# Minibinder changes at the surface of a fimbrial adhesion domain

The target was a fimbrial-type adhesion domain-containing protein from Enterobacteriaceae.

Target sequence: MRSNILCGIGMLLAASAVQAHDGRVYVSGTITDNTCSLSPGSENINVSMGAVSQRQFYRVGDGSAWQSFAIDLQNCGSTASGVTVSFSGAADSRNMDLLALTAGESDASGIGIALYDLNKTLIPLGQKSDVTTLSPGQASAHLQFYARYLADGGVVATGDANASATFILAYE

Starting minibinder sequence: DNELDYAELESEDGSLQVKIYYYPDEDSYDAFLYDPSGYIEIELTEEQAKEILKLFIKLGFKIDKLKRR

The two are predicted to dock like this:
């Protein structure tokens, strides 16, 4: 019986895993100079983090599945040669590189939100990413990022796990 | 002798993800298999963990992390 305990009665293990809370990360931002415009969809980004279980966070630095998101730029002028991104928000109390879960809106503990560039290199909260090159005449750019929950060394407890960050673009 | 500690893999477009973790206190492995709707968790023996890893590599999944213990 492949279902067995797992899903003989409609995916028992999957149901228990799906009962884990879904979190969302809200990312918003502005451009501090007008070299490019934000695409409308990138002014407010809602990243669905998916369901997780405690066992995914066995050791410090264990993380959930990667969740992709992007900041799309348009109407770029020809004068910029590169762009960096920094994310700001409340820092996780055990690991200041991570975005903290929103107090009062999150029941989960022992995890923070890690933000990564397209190469899955951590972008510490409040620090600039590596420069994304803008070629001469490039009118648009797609800045690819990833988010995931990451164990911070605290006791991991399940619950709502939401967070908010803002981003700041800087041109070179 | 270099047994798997953990592996994280994903399909080329990232829509399917696999995580295989060793749990020293249980001397066992779990696999977490993700798609956009959720995940499943499967307890594995060491031999099964090796075979699952080989399978996903043969399927062309990208390796994001791989460590042996």

All structures and effects on binding described here were computed, and none was measured.

## The first strand and target K120

The first step, E10D, left predicted affinity essentially unchanged. E10, on the binder's first strand, formed a salt bridge with target K120, and the shorter aspartate did the same. The flexible lysine could probably reach a carboxylate at either distance. The starting design remained the baseline.

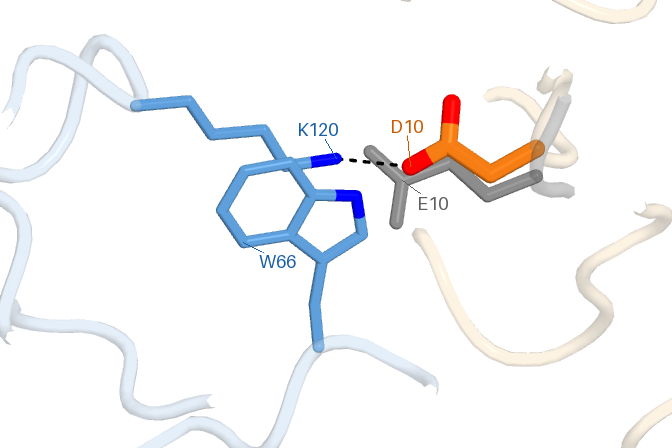
E10D beside target W66 and K120, with the old side chain in gray, the new one in orange and the target's residues in blue. In every panel, a dashed line is a polar contact in that particular model; the text follows the consensus of the predictions, so the two can differ.

## The second strand, its loop and the neighboring sheet

K19R/Y22N/K65R also made no appreciable difference to predicted binding and was set aside. On the binder's second strand, R19 kept a hydrogen bond to the backbone of target S64, lost the one to G63 and still lay near the like charge of target R148. Binder N22 preserved a main-chain hydrogen bond to target R59. On the fifth strand, R65 exchanged its proximity to target R148 for a salt bridge with target D62 and a hydrogen bond to the G61 backbone, without net benefit to the combination.

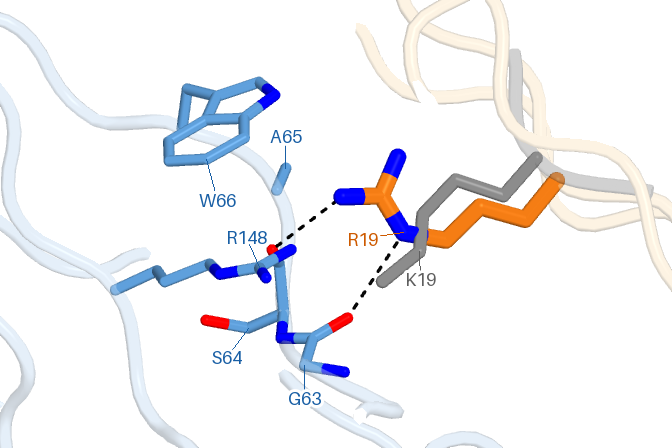
K19R with target G63, S64, A65, W66 and R148.

With D25M, predicted affinity again held level, and the baseline stood. Aspartate and methionine alike only grazed target Y58 from the binder loop after the second strand, so the added hydrophobic surface apparently found little to cover. Elsewhere, binder Y21 gained a hydrogen bond to the backbone of target G63.

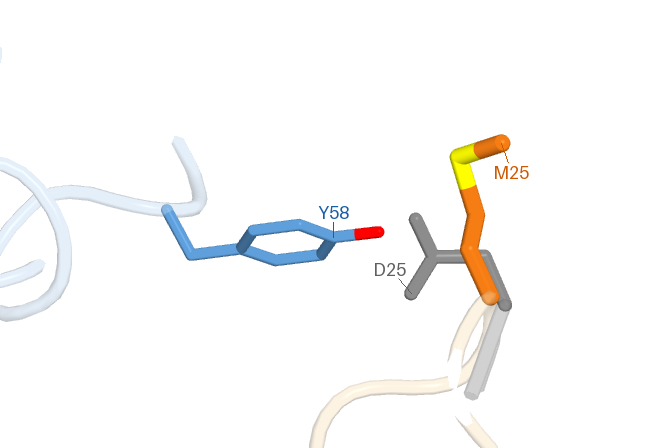
D25M next to target Y58.

K19Q/P24D was predicted to improve binding and became the baseline. Glutamine removed a positive charge near target R148, kept the bond to the target's S64 backbone and hydrogen bonded to target Q56 in place of G63. In the loop, proline had rested against target Y58, whereas aspartate hydrogen bonded to it. Binder D25 and Y21 also gained hydrogen bonds to target Y58 and G63, respectively, and binder F32 reached target S53. Less repulsion and better polar pairing plausibly helped, but neither change was tested alone.

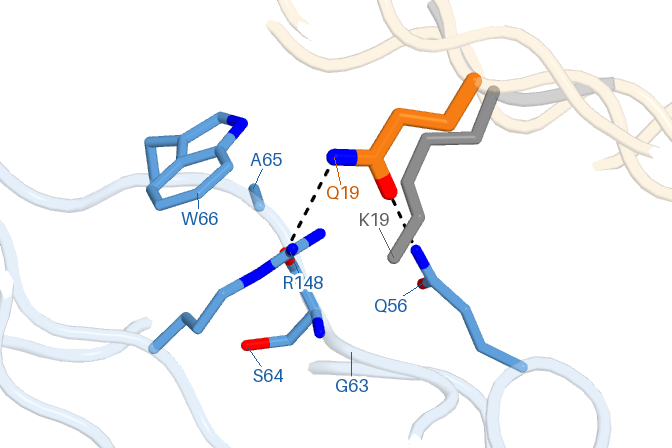
K19Q among target Q56, G63, S64, A65, W66 and R148.

Predicted affinity decreased sharply with Q19R/F32Y/Y39V, and the binder could no longer be placed reliably on the target. In the baseline, binder Q19 bonded to target Q56 and S64, F32 on the third strand lay against target S53, R55 and Q56, and Y39 on the fourth covered target A51, V52 and S53. The rejected variant restored a positive charge, added a hydroxyl to a packed ring and shortened a packing side chain. Any of these could have contributed.

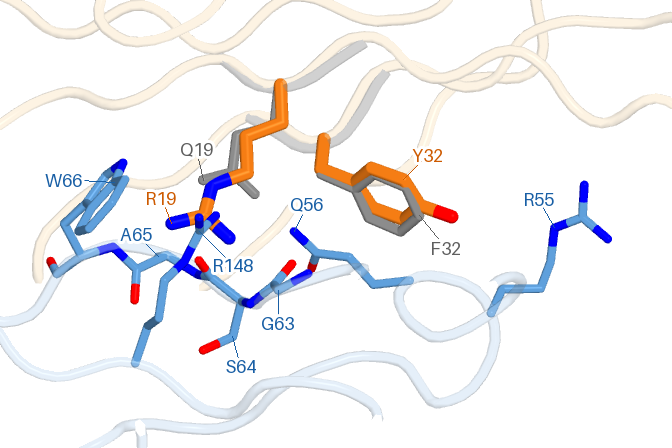
Q19R and F32Y, overlaid on the earlier design's pose, near target R55, Q56, S64, W66 and R148.

D24G/D25G/Y39K was predicted to impair binding severely and was dropped, having yielded no dependable model of the complex. The glycines removed the loop side chains that had hydrogen bonded to target Y58 and probably made the loop more mobile. Lysine, meanwhile, put a charge where tyrosine had covered target A51, V52 and S53. The effects at the two sites could not be separated.

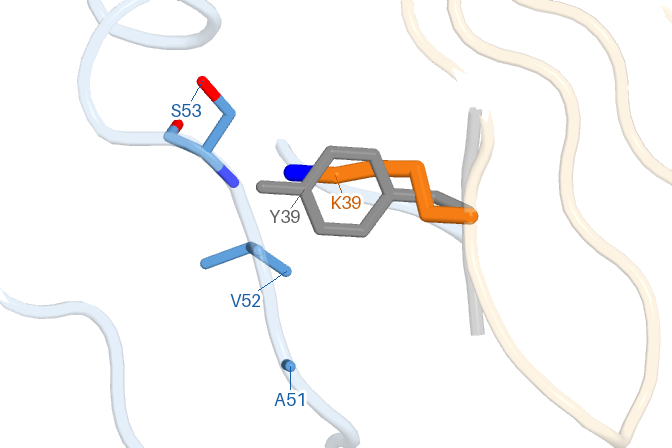
Y39K, overlaid on the earlier design's pose, beside target A51, V52 and S53.

Y22I decreased predicted affinity, so tyrosine stayed. Either residue at this second-strand position only brushed target Y58 and R59, but the adjoining loop changed. Binder D24 now bonded to target Y58 through its main chain instead of its side chain, D25 stopped packing against that ring, and binder E26 lost its salt bridge to target R55. Since asparagine had been tolerated here in combination, the cost may have come from the beta-branched isoleucine disturbing the loop more than from losing the ring.

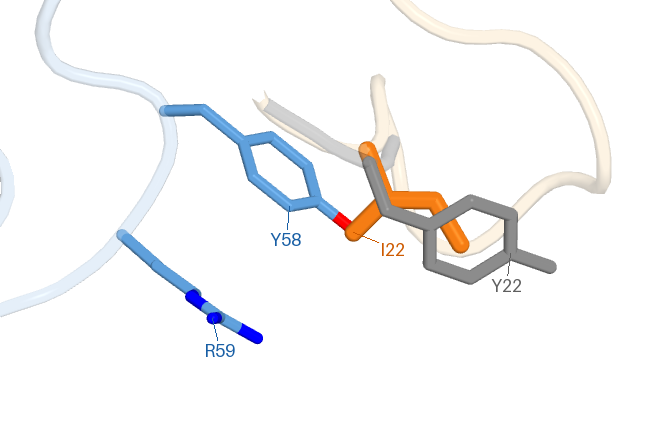
Y22I near target Y58 and R59, with the old binder superposed on the new pose.

## The central packing surface and its rim

Y39L produced a large increase in predicted affinity and was carried forward. Leucine sat against the same target residues as tyrosine, A51, V52 and S53, so contact partners alone did not explain the gain. A compact aliphatic side chain may simply have fitted this small, mostly nonpolar patch better. Elsewhere, binder Q19 gained a hydrogen bond to the target's G63 backbone, binder Y34 left target Q56 to bond with Q67, and binder K65 came close to the like charge of target R148.

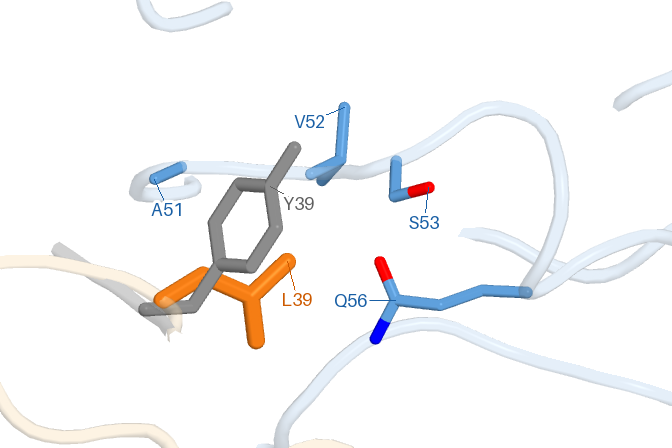
Y39L with target A51, V52, S53 and Q56.

The next step, F32G, was predicted to impair binding greatly and was not kept. The phenyl ring had lain across target S53, R55 and Q56, while glycine made no lasting contact. Binder Y21 also lost its packing against target Q56, and binder E41 lost both its packing and its salt bridge with target R55. The ring thus seemed to support its neighbors' contacts as well as its own, although glycine may also have destabilized the strand.

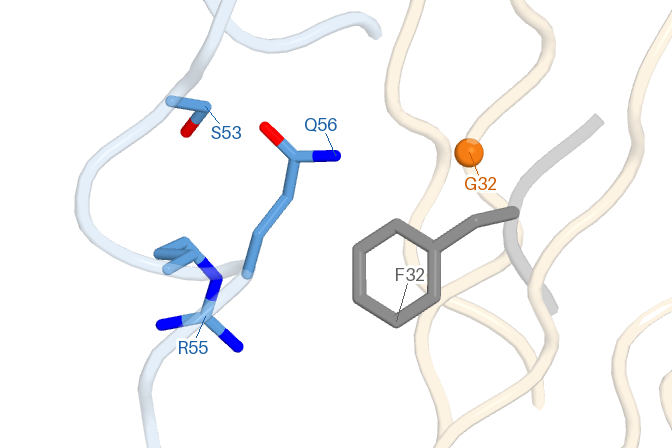
F32G opposite target S53, R55 and Q56.

D64L had no clear effect on predicted affinity, and the baseline kept its aspartate. On the fifth strand, leucine gave up the salt bridge to target K120 but still leaned on that lysine and now also on target W66. Binder E8 gained a hydrogen bond to the same tryptophan. The new contacts may have roughly repaid the lost charge pair.

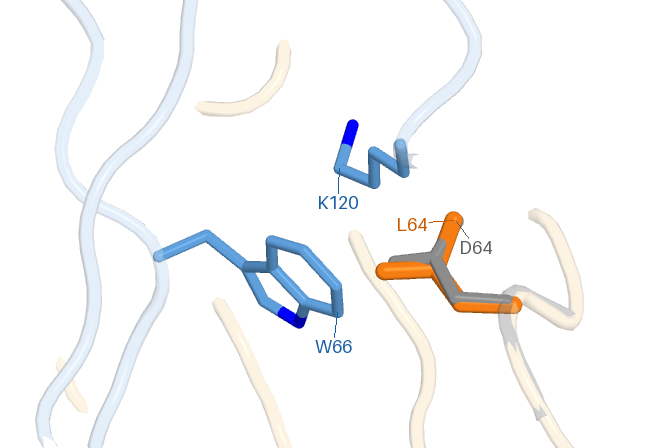
D64L beside target W66 and K120, with the old binder superposed on the new pose.

For L39E, predicted affinity decreased steeply, and leucine was retained. Where leucine had nestled against target A51, V52 and S53, glutamate made only glancing contact with the target's Q19, A51, S53 and Q56. The binder's own Q19 and Y21 lost their bonds to the target's G63 backbone, and new contacts from binder D30 and Y34 did not compensate. A carboxylate is costly to strip of water, and this patch probably offered it little in return.

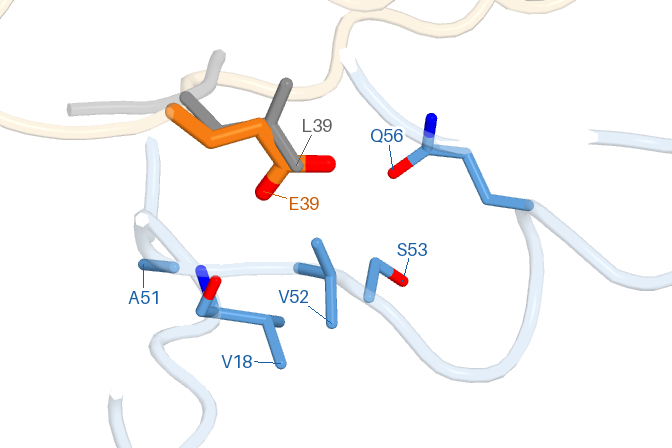
L39E among target V18, A51, V52, S53 and Q56.

## The first strand and the surface around target W66

D5H/E10Y was predicted to impair binding and was discarded. On the binder's first strand, D5 had formed a salt bridge with target R59, and E10 with target K120. Histidine and tyrosine scarcely reached those partners, and binder Q19 lost its bond to the target's S64 backbone. Together with the neutral E10D result, this suggested that negative charge was useful along this strand, though the loss could not be assigned to either position.

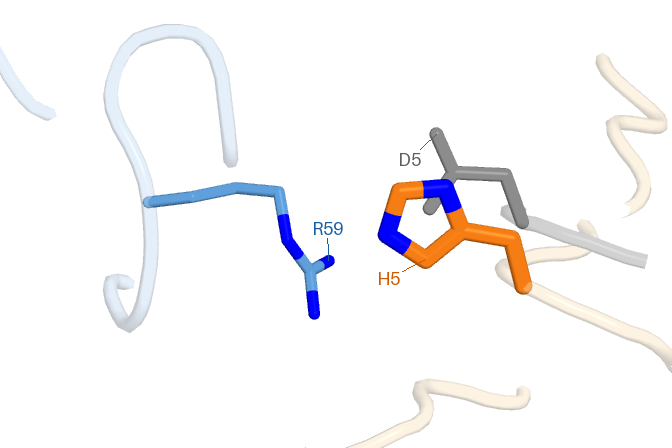
D5H next to target R59.

A large decrease in predicted affinity followed E8Q/Q17L, which left the binding arrangement uncertain and the baseline unchanged. Binder E8 had paired with target R148, while Q17 on the second strand had packed against target A65 and W66 and hydrogen bonded to the W66 backbone. Glutamine lacks the charge for the first interaction, and leucine lacks the amide for that hydrogen bond. One or both may have helped to fix the binder's position.

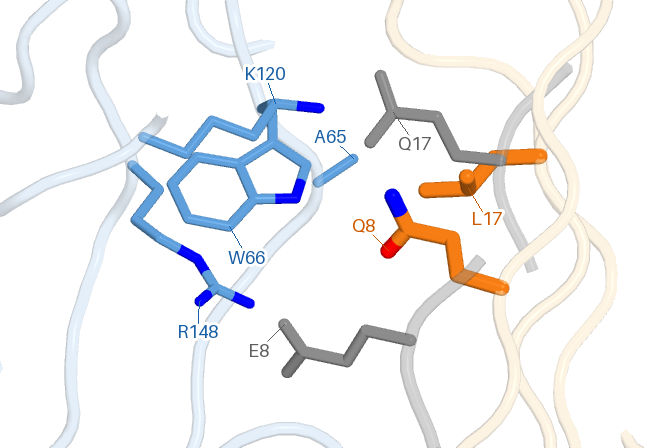
E8Q and Q17L, overlaid on the earlier design's pose, with target A65, W66, K120 and R148.

## Across the face of the sheet

Q19H/F32D/L39K was predicted to impair binding heavily and was rejected, with no trustworthy placement of the binder. Histidine replaced the amide that had bonded to target Q56, G63 and S64. Charged residues replaced both the ring against target S53, R55 and Q56 and the leucine over target A51 and V52. The result agreed with the single changes at binder positions 32 and 39, but said little about histidine itself.

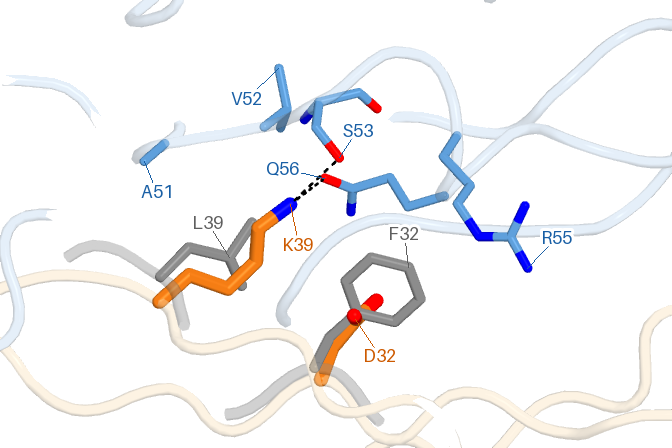
F32D and L39K with target A51, V52, S53, R55 and Q56.

Predicted affinity decreased with D30T/Y34L, and neither of these third-strand changes was adopted. Threonine reduced the salt bridge with target R55 to a hydrogen bond. Leucine kept tyrosine's contact with target A65 but lost the packing against G50 and the hydrogen bond to Q67. Weaker charge pairing, the lost tyrosine contacts or both could have been responsible.

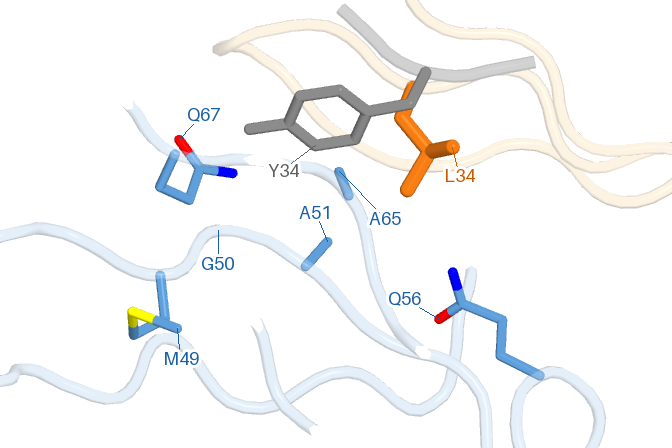
Y34L among target M49, G50, A51, Q56, A65 and Q67.

E8Y/Q17V was predicted to impair binding, so the baseline held. Binder Y8 gave up the salt bridge to target R148 and took over the former role of binder Q17, lying against target A65 and W66 and bonding to the W66 backbone. V17 had no persistent contact, and the binder shifted on the target. Supplying similar contacts from another strand apparently did not replace the original arrangement.

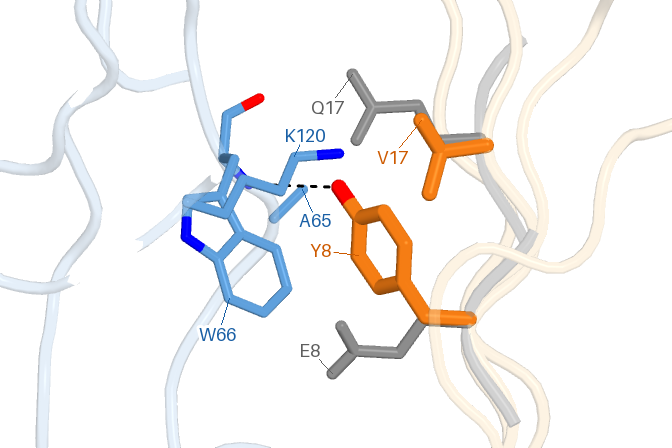
E8Y and Q17V near target A65, W66 and K120, with the old binder superposed on the new pose.

E43K left predicted binding about where it was and was not taken up. This fourth-strand glutamate had no stable contact with the target. Lysine brought a like charge toward target R55, but presumably remained exposed enough for water to screen the repulsion.

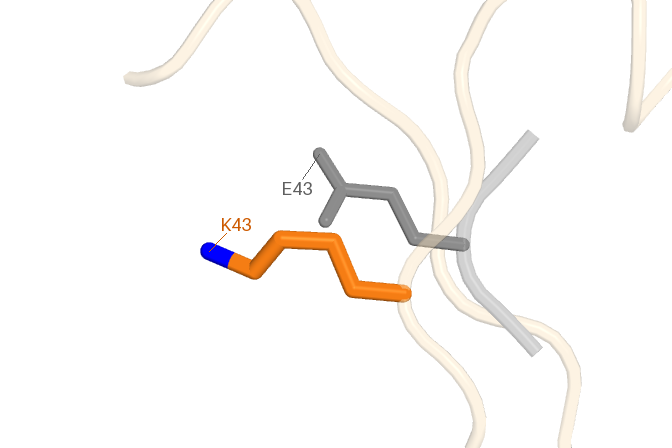
E43K on the binder, with no target residue near enough to be drawn.

Y21M/Y34T/E47K increased predicted affinity and became the baseline. On the second strand, methionine kept tyrosine's packing against target Q56 and D62 without its hydrogen bond to the G63 backbone. Binder T34 retained contact with target A65 but not G50 or Q67, and position 47, on the binder's helix, engaged the target neither before nor after. Binder D24 gained a main-chain bond to target Y58, while binder Q19, D64 and K65 lost some contacts. These mostly subtractive differences did not explain the gain, and no single change could be credited.

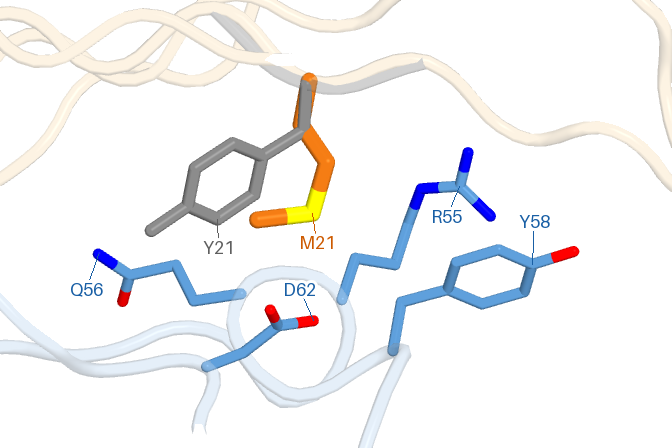
Y21M with target R55, Q56, Y58 and D62, with the old binder superposed on the new pose.

## The interface as a whole

That step gave the best design, which carried K19Q/Y21M/P24D/Y34T/Y39L/E47K. Its predicted affinity was far above that of the start, and its interface was modelled with confidence.

Final minibinder sequence: DNELDYAELESEDGSLQVQIMYYDDEDSYDAFLTDPSGLIEIELTEKQAKEILKLFIKLGFKIDKLKRR

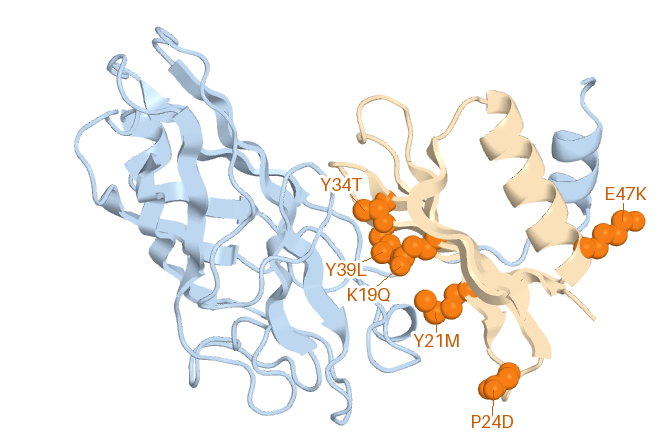
The whole final complex, with the target in pale blue, the binder in pale orange and the side chains that differ from the start as orange spheres.

The predictions favored a binder sheet with hydrophobic packing at positions 32 and 39, where single changes gave the clearest evidence. Phenylalanine at 32 covered target S53, R55 and Q56, and removing it was very costly. At 39, over target A51 and V52, leucine did far better than either tyrosine or glutamate. Every variant with a charge at either position fared much worse.

Around this core, the favored design placed binder Q17 against target A65 and W66, a neutral Q19 by target Q56 and G63, and the loop aspartates D24 and D25 on target Y58. It accommodated methionine at 21 and threonine at 34. These preferences came from combined changes and were less certain, and D25 could be replaced by methionine without cost in the starting design. Binder Y23, against target R55 and Y58, was never varied.

Acidic binder residues met the target's basic ones: D5 with R59, E8 with R148, E10 and D64 with K120, and E26, D30 and E41 with R55. Combinations that removed the charge at 5 and 10, at 8 or at 30 decreased predicted affinity, whereas aspartate at 10 and leucine at 64 were tolerated. The predictions therefore favored keeping this acidic rim largely intact, while avoiding charge in the packing core, isoleucine at 22 and, more tentatively, glycines in the loop facing target Y58.